Side-chain changes in a minibinder against a DUF3040 domain-containing protein

A loop aspartate places a negative charge beside a helical stretch of leucine, alanine and glycine on the target, a DUF3040 domain-containing protein. A 65-residue minibinder is modelled against this surface. All structures and binding outcomes here are computed rather than measured.

Target sequence: MTELRTAVSRLRRELAGHPSEFPDRGIAEDELAALDAMAASGTPEIPRLRRSLLLVAGAIGSVSALAPGLRAVRIAVDLFGEPPRHS

Starting binder sequence: STPDEEVIDTFREFVRRAREGMGISGPESEEEVRYLVSKLPIILSVMNIDMTDKKMREIVDEFTQ

The predicted pose of the binder on its target:
């Protein structure tokens, strides 16, 4: 939870500070805001997290300066994808 | 869950939103299709999804019709 929110917030700041305009920036901004909102909710739907991550990957996956932040978000989303169990 | 279906559904949404963001309506041009299709391998790489060239062609064919 906290790890996902931290990763998303950092990537949002990196995207906002990125100096180049590119066609899909709006898609990335919208879906990162959605990821942040889902992380803040505490009980996100895993398929929705993955959908938003895929949209971000399509929008900024070729922007090398943003690659480390994007990988951190992917890793955090994968942690949510772990099968639920008994405690 | 089926990773191929998730990728296909999300790629459809990406295409739709990218077209809307660029103000494009009507039939896709060859240049537009090439641009949008180029995003699929990037998405797969970021998501660490293993997909065959045959499956990728099937998805691409959906968007070239």
């Amino acid at each position: 939870m906290t790890e996902l929110r931290t990763a998303v917030s950092r990537l949002r700041r990196e995207l906002a500070g990125h100096p180049s305009e590119f066609p899909d920036r709006g898609i990335a901004e919208d879906e990162l805001a959605a990821l942040d909102a889902m992380a803040a909710s505490g009980t996100p739907e895993i398929p929705r997290l993955r959908r938003s991550l895929l949209l971000v990957a399509g929008a900024i996956g070729s922007v090398s300066a943003l690659a480390p932040g994007l990988r951190a978000v992917r890793i955090a989303v994968d942690l949510f994808g772990e099968p639920p169990r008994h405690s | 869950s089926t990773p191929d279906e998730e990728v296909i559904d999300t790629f459809r949404e990406f295409v739709r939103r990218a077209r809307e963001g660029m103000g494009i309506s009507g039939p896709e041009s060859e240049e537009e299709v090439r641009y949008l299709v180029s995003k699929l391998p990037i998405i797969l790489s970021v998501m660490n999804i293993d997909m065959t060239d045959k499956k990728m062609r099937e998805i691409v064919d959906e968007f070239t019709q």

On the binder's first helix, F14 lies against target D24, I27, L55, G58 and A59, while E13 pairs with target R51 and R17 with target D30 and E31. The second helix contributes Y35, K39, I42, I43, V46 and M47. Every change is made in the binder, and each variant is compared with the parent sequence, meaning the best design so far.

Does the Y35Q variant retain, exceed or fall short of the binding of the parent sequence?

Prediction: It falls short. Y35, on the second helix, donates a hydrogen bond to target D24. Glutamine is also a donor but may be too short to reach, although the variant gives no reliable pose in which to check this. Tyrosine stays.

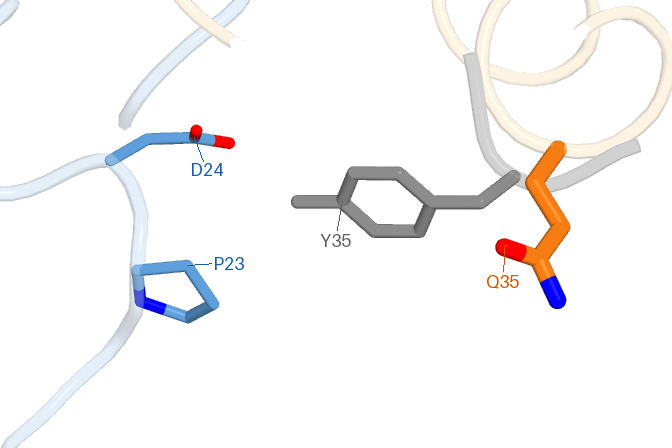
Y35Q is shown with the old side chain in gray, the new one in orange, and target P23 and D24 in blue. Only one of the repeated predictions is pictured each time, with dashes for its possible hydrogen bonds; the text goes by what most predictions agree on, which may be fewer bonds.

Does K39Q undermine what the parent sequence already does well against the target?

Prediction: Yes, severely. Binder K39 forms a salt bridge with target D24 and a hydrogen bond to the backbone of target G58. Glutamine gives up both charge and reach, a plausible cause of the loss, though the variant cannot be placed on the target with confidence.

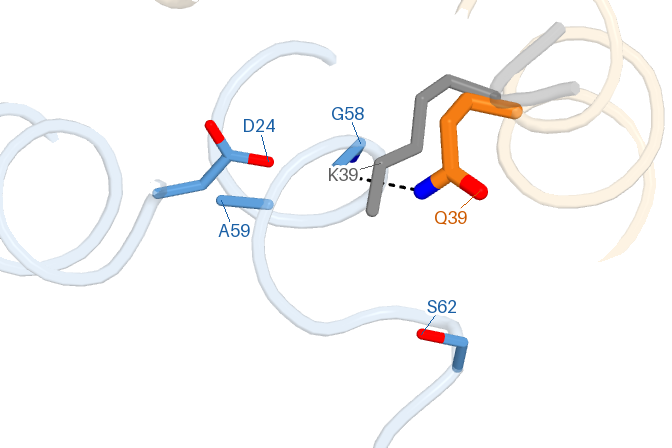
K39Q is shown with target D24, G58, A59 and S62.

Would I42V together with M47I likely compromise the binder's hold on the target?

Prediction: Yes, likely by a large margin. On the second helix, I42 rests on target G61 and S62, and M47 on target L53 and L54. Valine shortens the first side chain, and isoleucine makes the second branched and less flexible. Either could spoil the fit, but no dependable pose emerges and their effects cannot be separated.

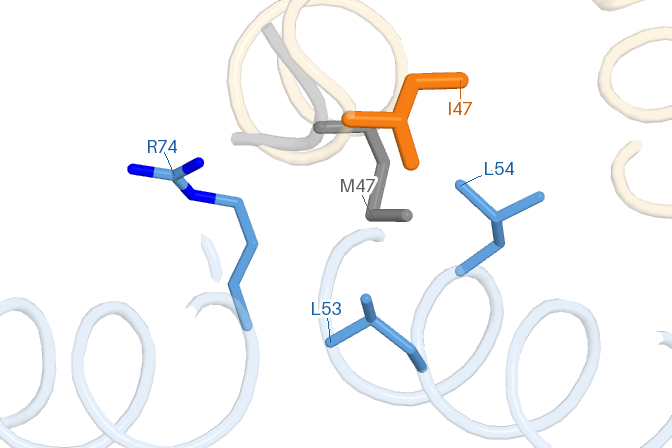
M47I is shown with target L53, L54 and R74.

If A18H were the only difference from the parent sequence, would binding remain the same?

Prediction: No, it would increase. A18, on the first helix, only grazes target D24 and I27, whereas histidine lies against D24 and hydrogen-bonds to it. Binder K39 loses its salt bridge to D24 and E13 its packing on target R51, while K39 and I43 gain packing on target G58 and A57, respectively. The new contacts appear to outweigh the losses, and A18H is carried forward.

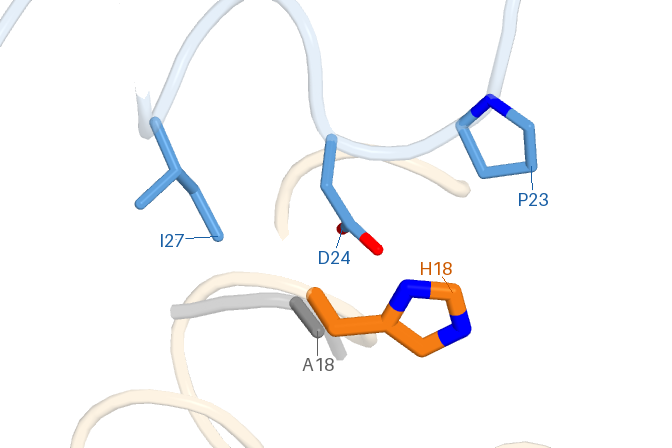
A18H is shown with target P23, D24 and I27.

How does H18L change affinity for the target?

Prediction: It probably lowers it. Leucine cannot supply the hydrogen bond to target D24 and finds no lasting contact. The binder shifts, bringing its M22 against target R50 and L54 and its I24 against target R51, while its T10 and E13 lose contacts. This suggests that position 18 needs a polar partner for D24, beyond mere bulk. Histidine stays.

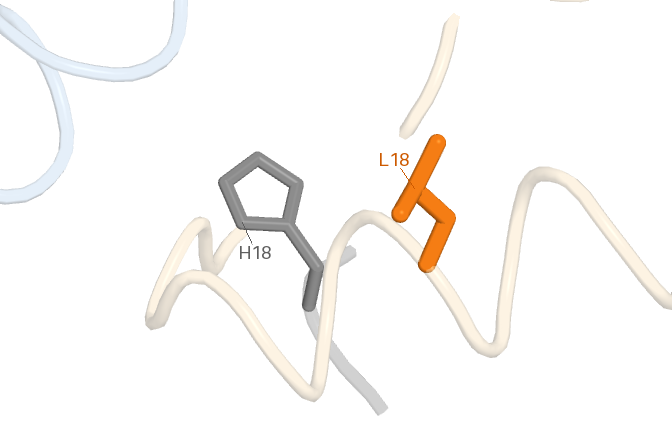
H18L is shown with the old binder laid onto the new pose and no target residue close enough to draw.

How does the D4E variant stack up against the parent sequence on binding?

Prediction: Roughly level. Neither acid at this early position on the first helix keeps contact with the target, and the charge is preserved. Elsewhere, the backbone of binder D9 gains a hydrogen bond to target R51, and binder I43 leaves target A57. The change is not kept.

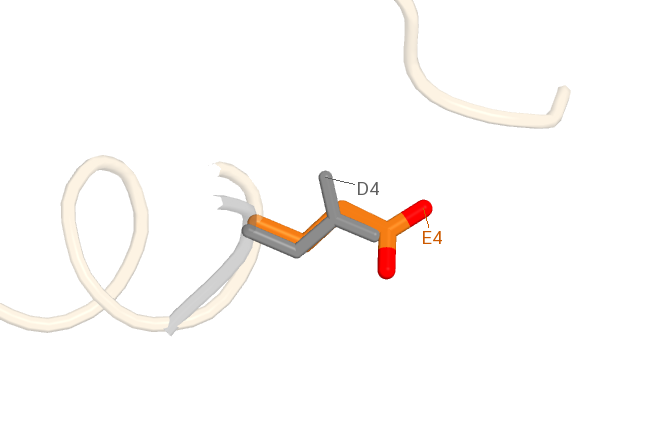
D4E is shown with no target residue in range.

Does the variant with F14K and I43H retain, exceed or fall short of the binding of the parent sequence?

Prediction: It falls far short. Binder F14 covers the patch around target I27, L55 and A59, and binder I43 sits on target L54, A57 and G58. Burying charged or polar groups on these largely nonpolar surfaces is probably costly. The variant has no trustworthy pose, and neither change can be blamed alone.

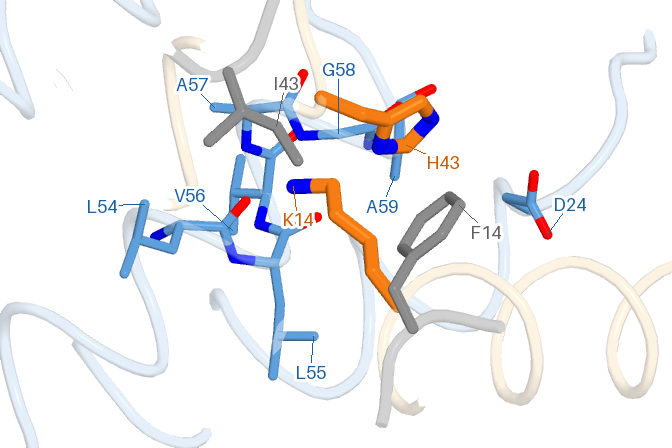
F14K and I43H are laid onto the earlier pose, with target D24 and L54 through A59.

Does D53E undermine what the parent sequence already does well?

Prediction: No, it keeps pace. Binder position 53 lies on the third helix, where neither acid engages the target. Binder E13 regains its packing on target R51 without evident benefit, and the parent sequence stands.

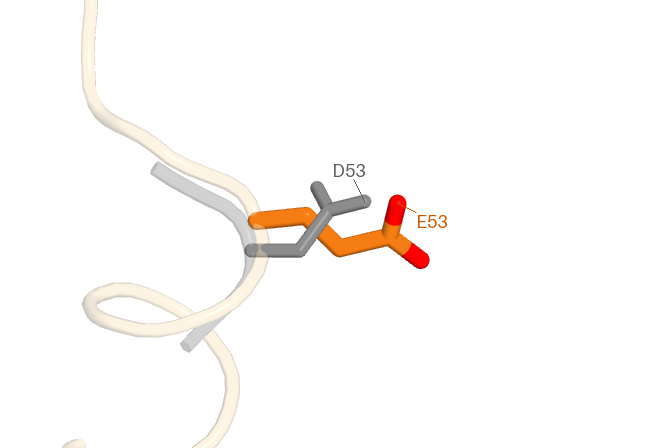
D53E is shown with no target residue near enough to draw.

Would Y35R together with I42T likely compromise the binder's hold?

Prediction: Yes, it likely would. Arginine at binder position 35 loses the hydrogen bond to target D24 and forms no steady replacement, despite its complementary charge. The smaller, more polar threonine only brushes target G61 and S62, where I42 rests firmly on G61. Binder K39 also lets go of target G58. Either change, or both, could be responsible.

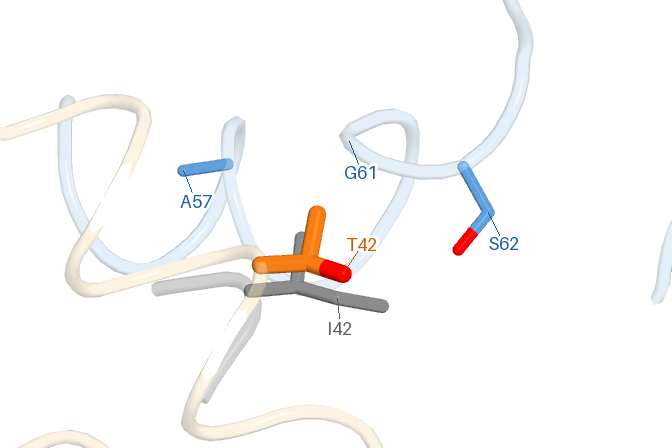
I42T is shown with target A57, G61 and S62.

If S45G were the only difference from the parent sequence, would binding remain the same?

Prediction: Yes, about the same. Neither serine nor glycine at this second-helix position holds on to the target. Glycine can destabilize a helix, but no such cost is apparent here. Serine stays.

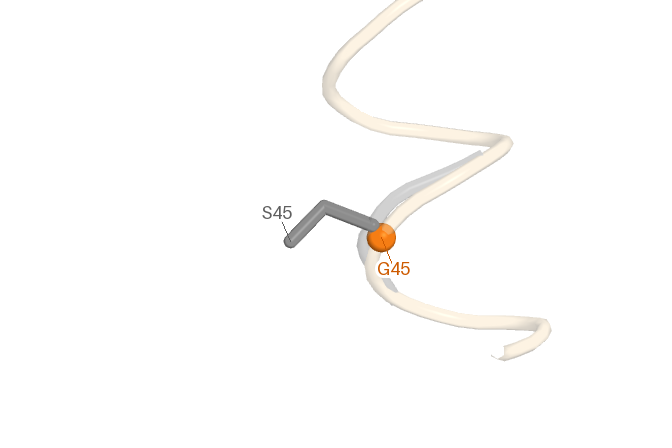
S45G is shown without target residues, none being close enough.

How does V7M change affinity for the target?

Prediction: It probably leaves it unchanged. V7, on the first helix, just reaches target L54, and the longer methionine settles against it. Binder T10 also gains packing on target R51. The cost of ordering a flexible side chain may offset the added contact, and the change is not adopted.

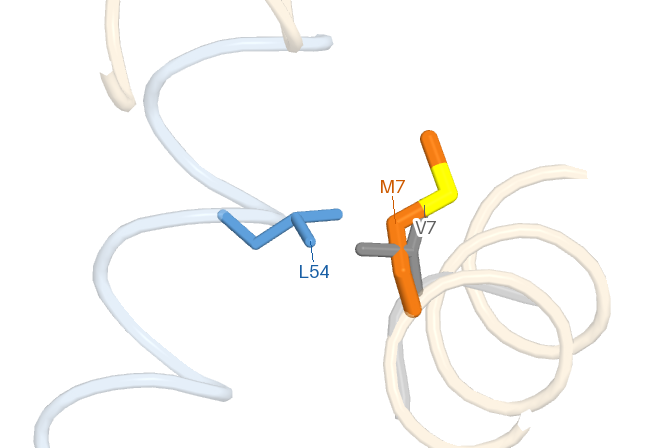
V7M is shown with target L54.

How does the F14W variant stack up against the parent sequence on binding?

Prediction: Behind it. Tryptophan keeps the contacts with target D24, I27, L55 and G58 but loses A59. Binder E13 gains packing on target R51, and binder K39 a hydrogen bond to target S62, yet these do not compensate. The larger ring seems to fit the patch less well.

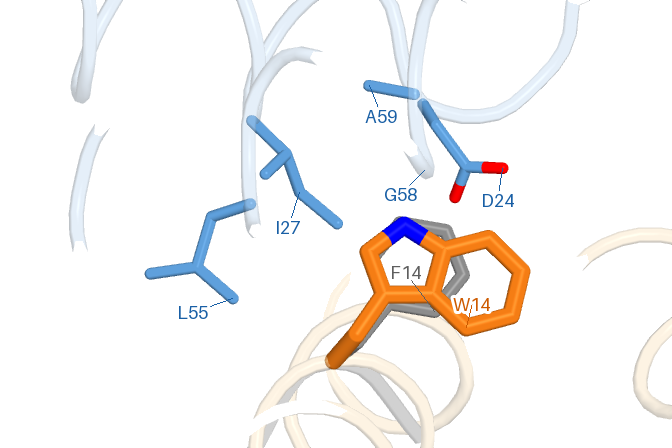
F14W is shown with target D24, I27, L55, G58 and A59.

Does the V33I variant retain, exceed or fall short of the binding of the parent sequence?

Prediction: It retains it. Position 33 belongs to the binder's second helix but has no persistent target contact with either residue, so the extra carbon presumably has little to act on. Valine stays.

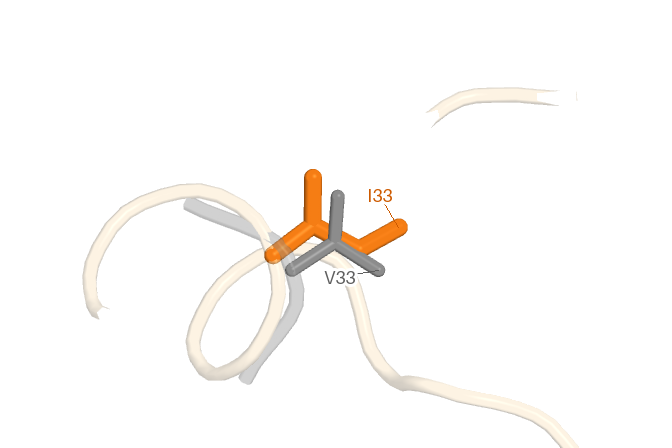
V33I is shown with no target residue in range.

Does F14Y undermine what the parent sequence already does well?

Prediction: No, it keeps pace. Tyrosine preserves the ring's packing, including that on target A59, and adds hydrogen bonds to target D24 and the backbone of G58. These may only repay the cost of stripping water from the hydroxyl group. Phenylalanine stays.

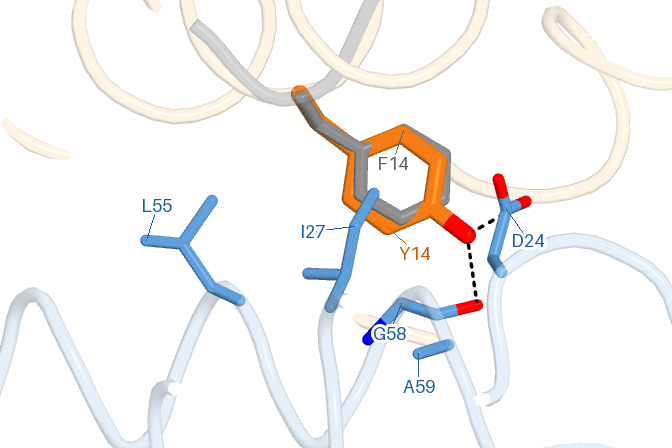
F14Y is shown with target D24, I27, L55, G58 and A59.

Would E13D likely compromise the binder's hold?

Prediction: Unlikely; the hold probably stays the same. The shorter acid on the first helix trades packing on target L55 for packing on target R51 and keeps the salt bridge to that arginine. The charge pair seems tolerant of either length, and E13 remains.

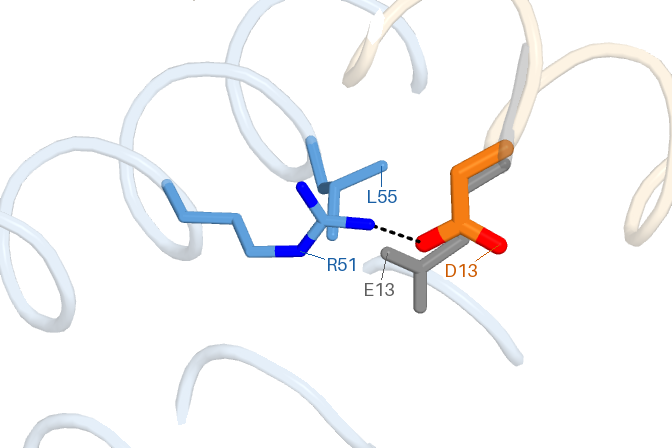
E13D is shown with target R51 and L55.

If D53E and D61K were the only differences from the parent sequence, would binding remain the same?

Prediction: No, it would increase. Both positions are on the third helix, without steady target contact before or after. The backbone of binder S45 gains a hydrogen bond to target R74, binder V46 moves from target A57 and L70 to L53 and L54, and binder I43 leaves A57. Since D53E alone is neutral, D61K seems to matter, by itself or with E53, though the contacts do not show how. Both changes are carried forward.

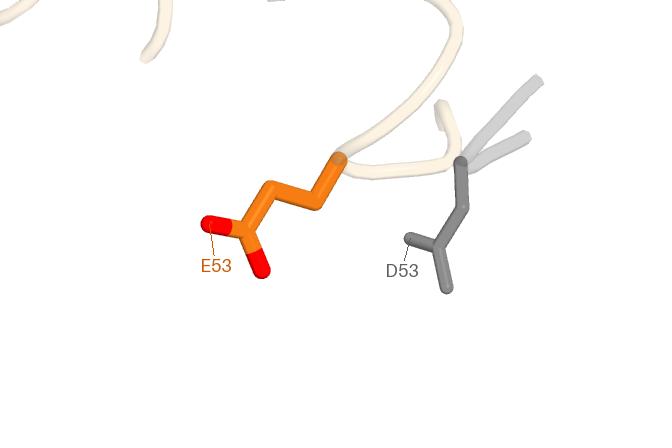
D53E is shown with the old binder laid onto the new pose and no target residue in range.

How does F14D change affinity for the target?

Prediction: It probably lowers it sharply. Aspartate gives up the ring's broad packing and only skims target R51 and L55. As the binder shifts, its Y35 and K39 gain contacts with target D24, but its E6, T10 and E13 lose contacts with target R50, L55 and R51, respectively. A small acid likely leaves the nonpolar patch uncovered and may be repelled by D24.

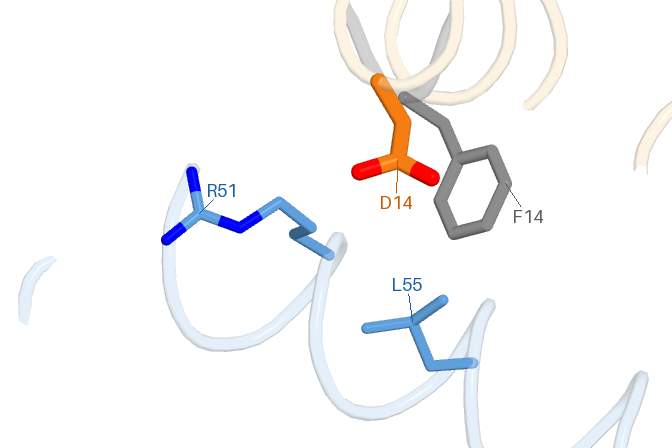
F14D is shown with target R51 and L55, the old binder laid onto the new pose.

How does the D9N variant stack up against the parent sequence on binding?

Prediction: Behind it. D9, on the first helix, lightly touches target R51, and asparagine loses even that. The salt bridge from binder E6 to target R50 also goes, as does the backbone hydrogen bond from binder V46 to target R74. Negative charge near the target's arginines may help even without a close pairing.

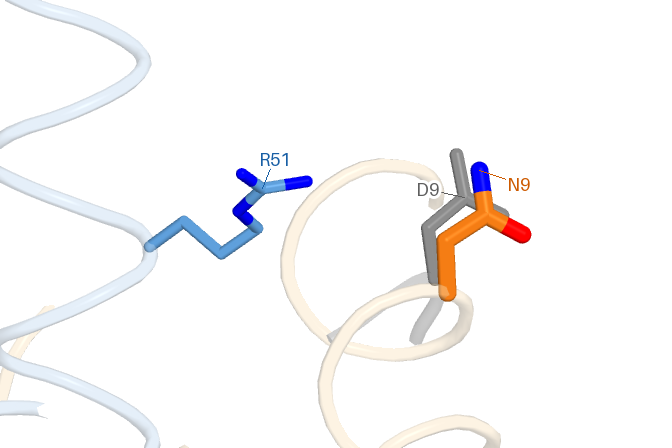
D9N is shown with target R51.

Does the P41R variant retain, exceed or fall short of the binding of the parent sequence?

Prediction: It exceeds it by a large margin. Neither residue makes steady contact with the target, so the contacts do not explain the gain. Proline strains a helix, and replacing it may steady the second helix between binder K39 and I42, although the added charge could also contribute. P41R is carried forward.

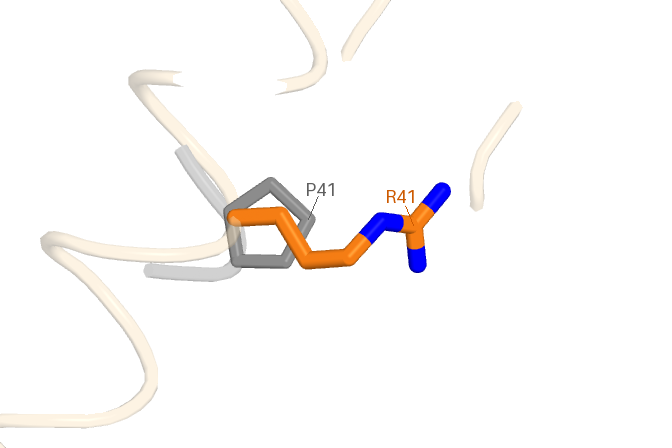
P41R is shown with no target residue near enough to draw.

The best design overall carries A18H, P41R, D53E and D61K. It is predicted to bind far better than the start, with a confidently modelled interface.

Final binder sequence: STPDEEVIDTFREFVRRHREGMGISGPESEEEVRYLVSKLRIILSVMNIDMTEKKMREIVKEFTQ

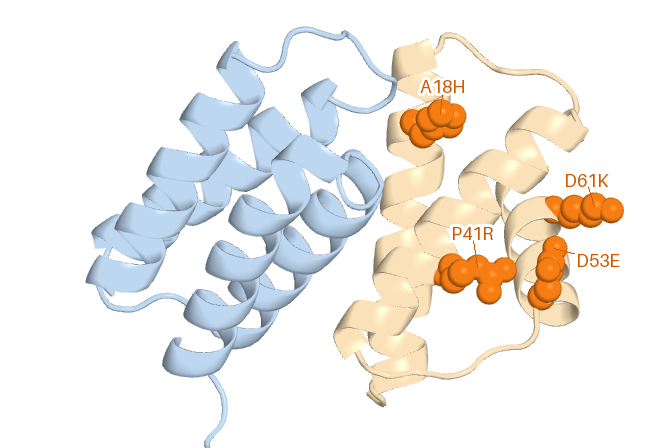
The final complex is shown with the target in pale blue, the binder in pale orange, and side chains that differ from the start as orange spheres.

The predictions favor phenylalanine or tyrosine at binder position 14, covering target I27, L55, G58 and A59. They favor histidine at 18 and tyrosine at 35 as hydrogen-bond partners for target D24, and lysine at 39 reaching target G58 and S62. Nonpolar binder residues I42, I43, V46 and M47 cover the surface from target L53 to S62, though the evidence for 42, 43 and 47 comes only from paired changes, and 46 is untested. Acids at binder positions 6, 9 and 13 appear to suit target R50 and R51, while binder R17 pairs with target D30 and E31.

Away from the contacts, the predictions prefer arginine to proline at binder position 41 and favor E53 with K61. They argue against tryptophan or aspartate at 14, leucine at 18, glutamine at 35 or 39, and asparagine at 9.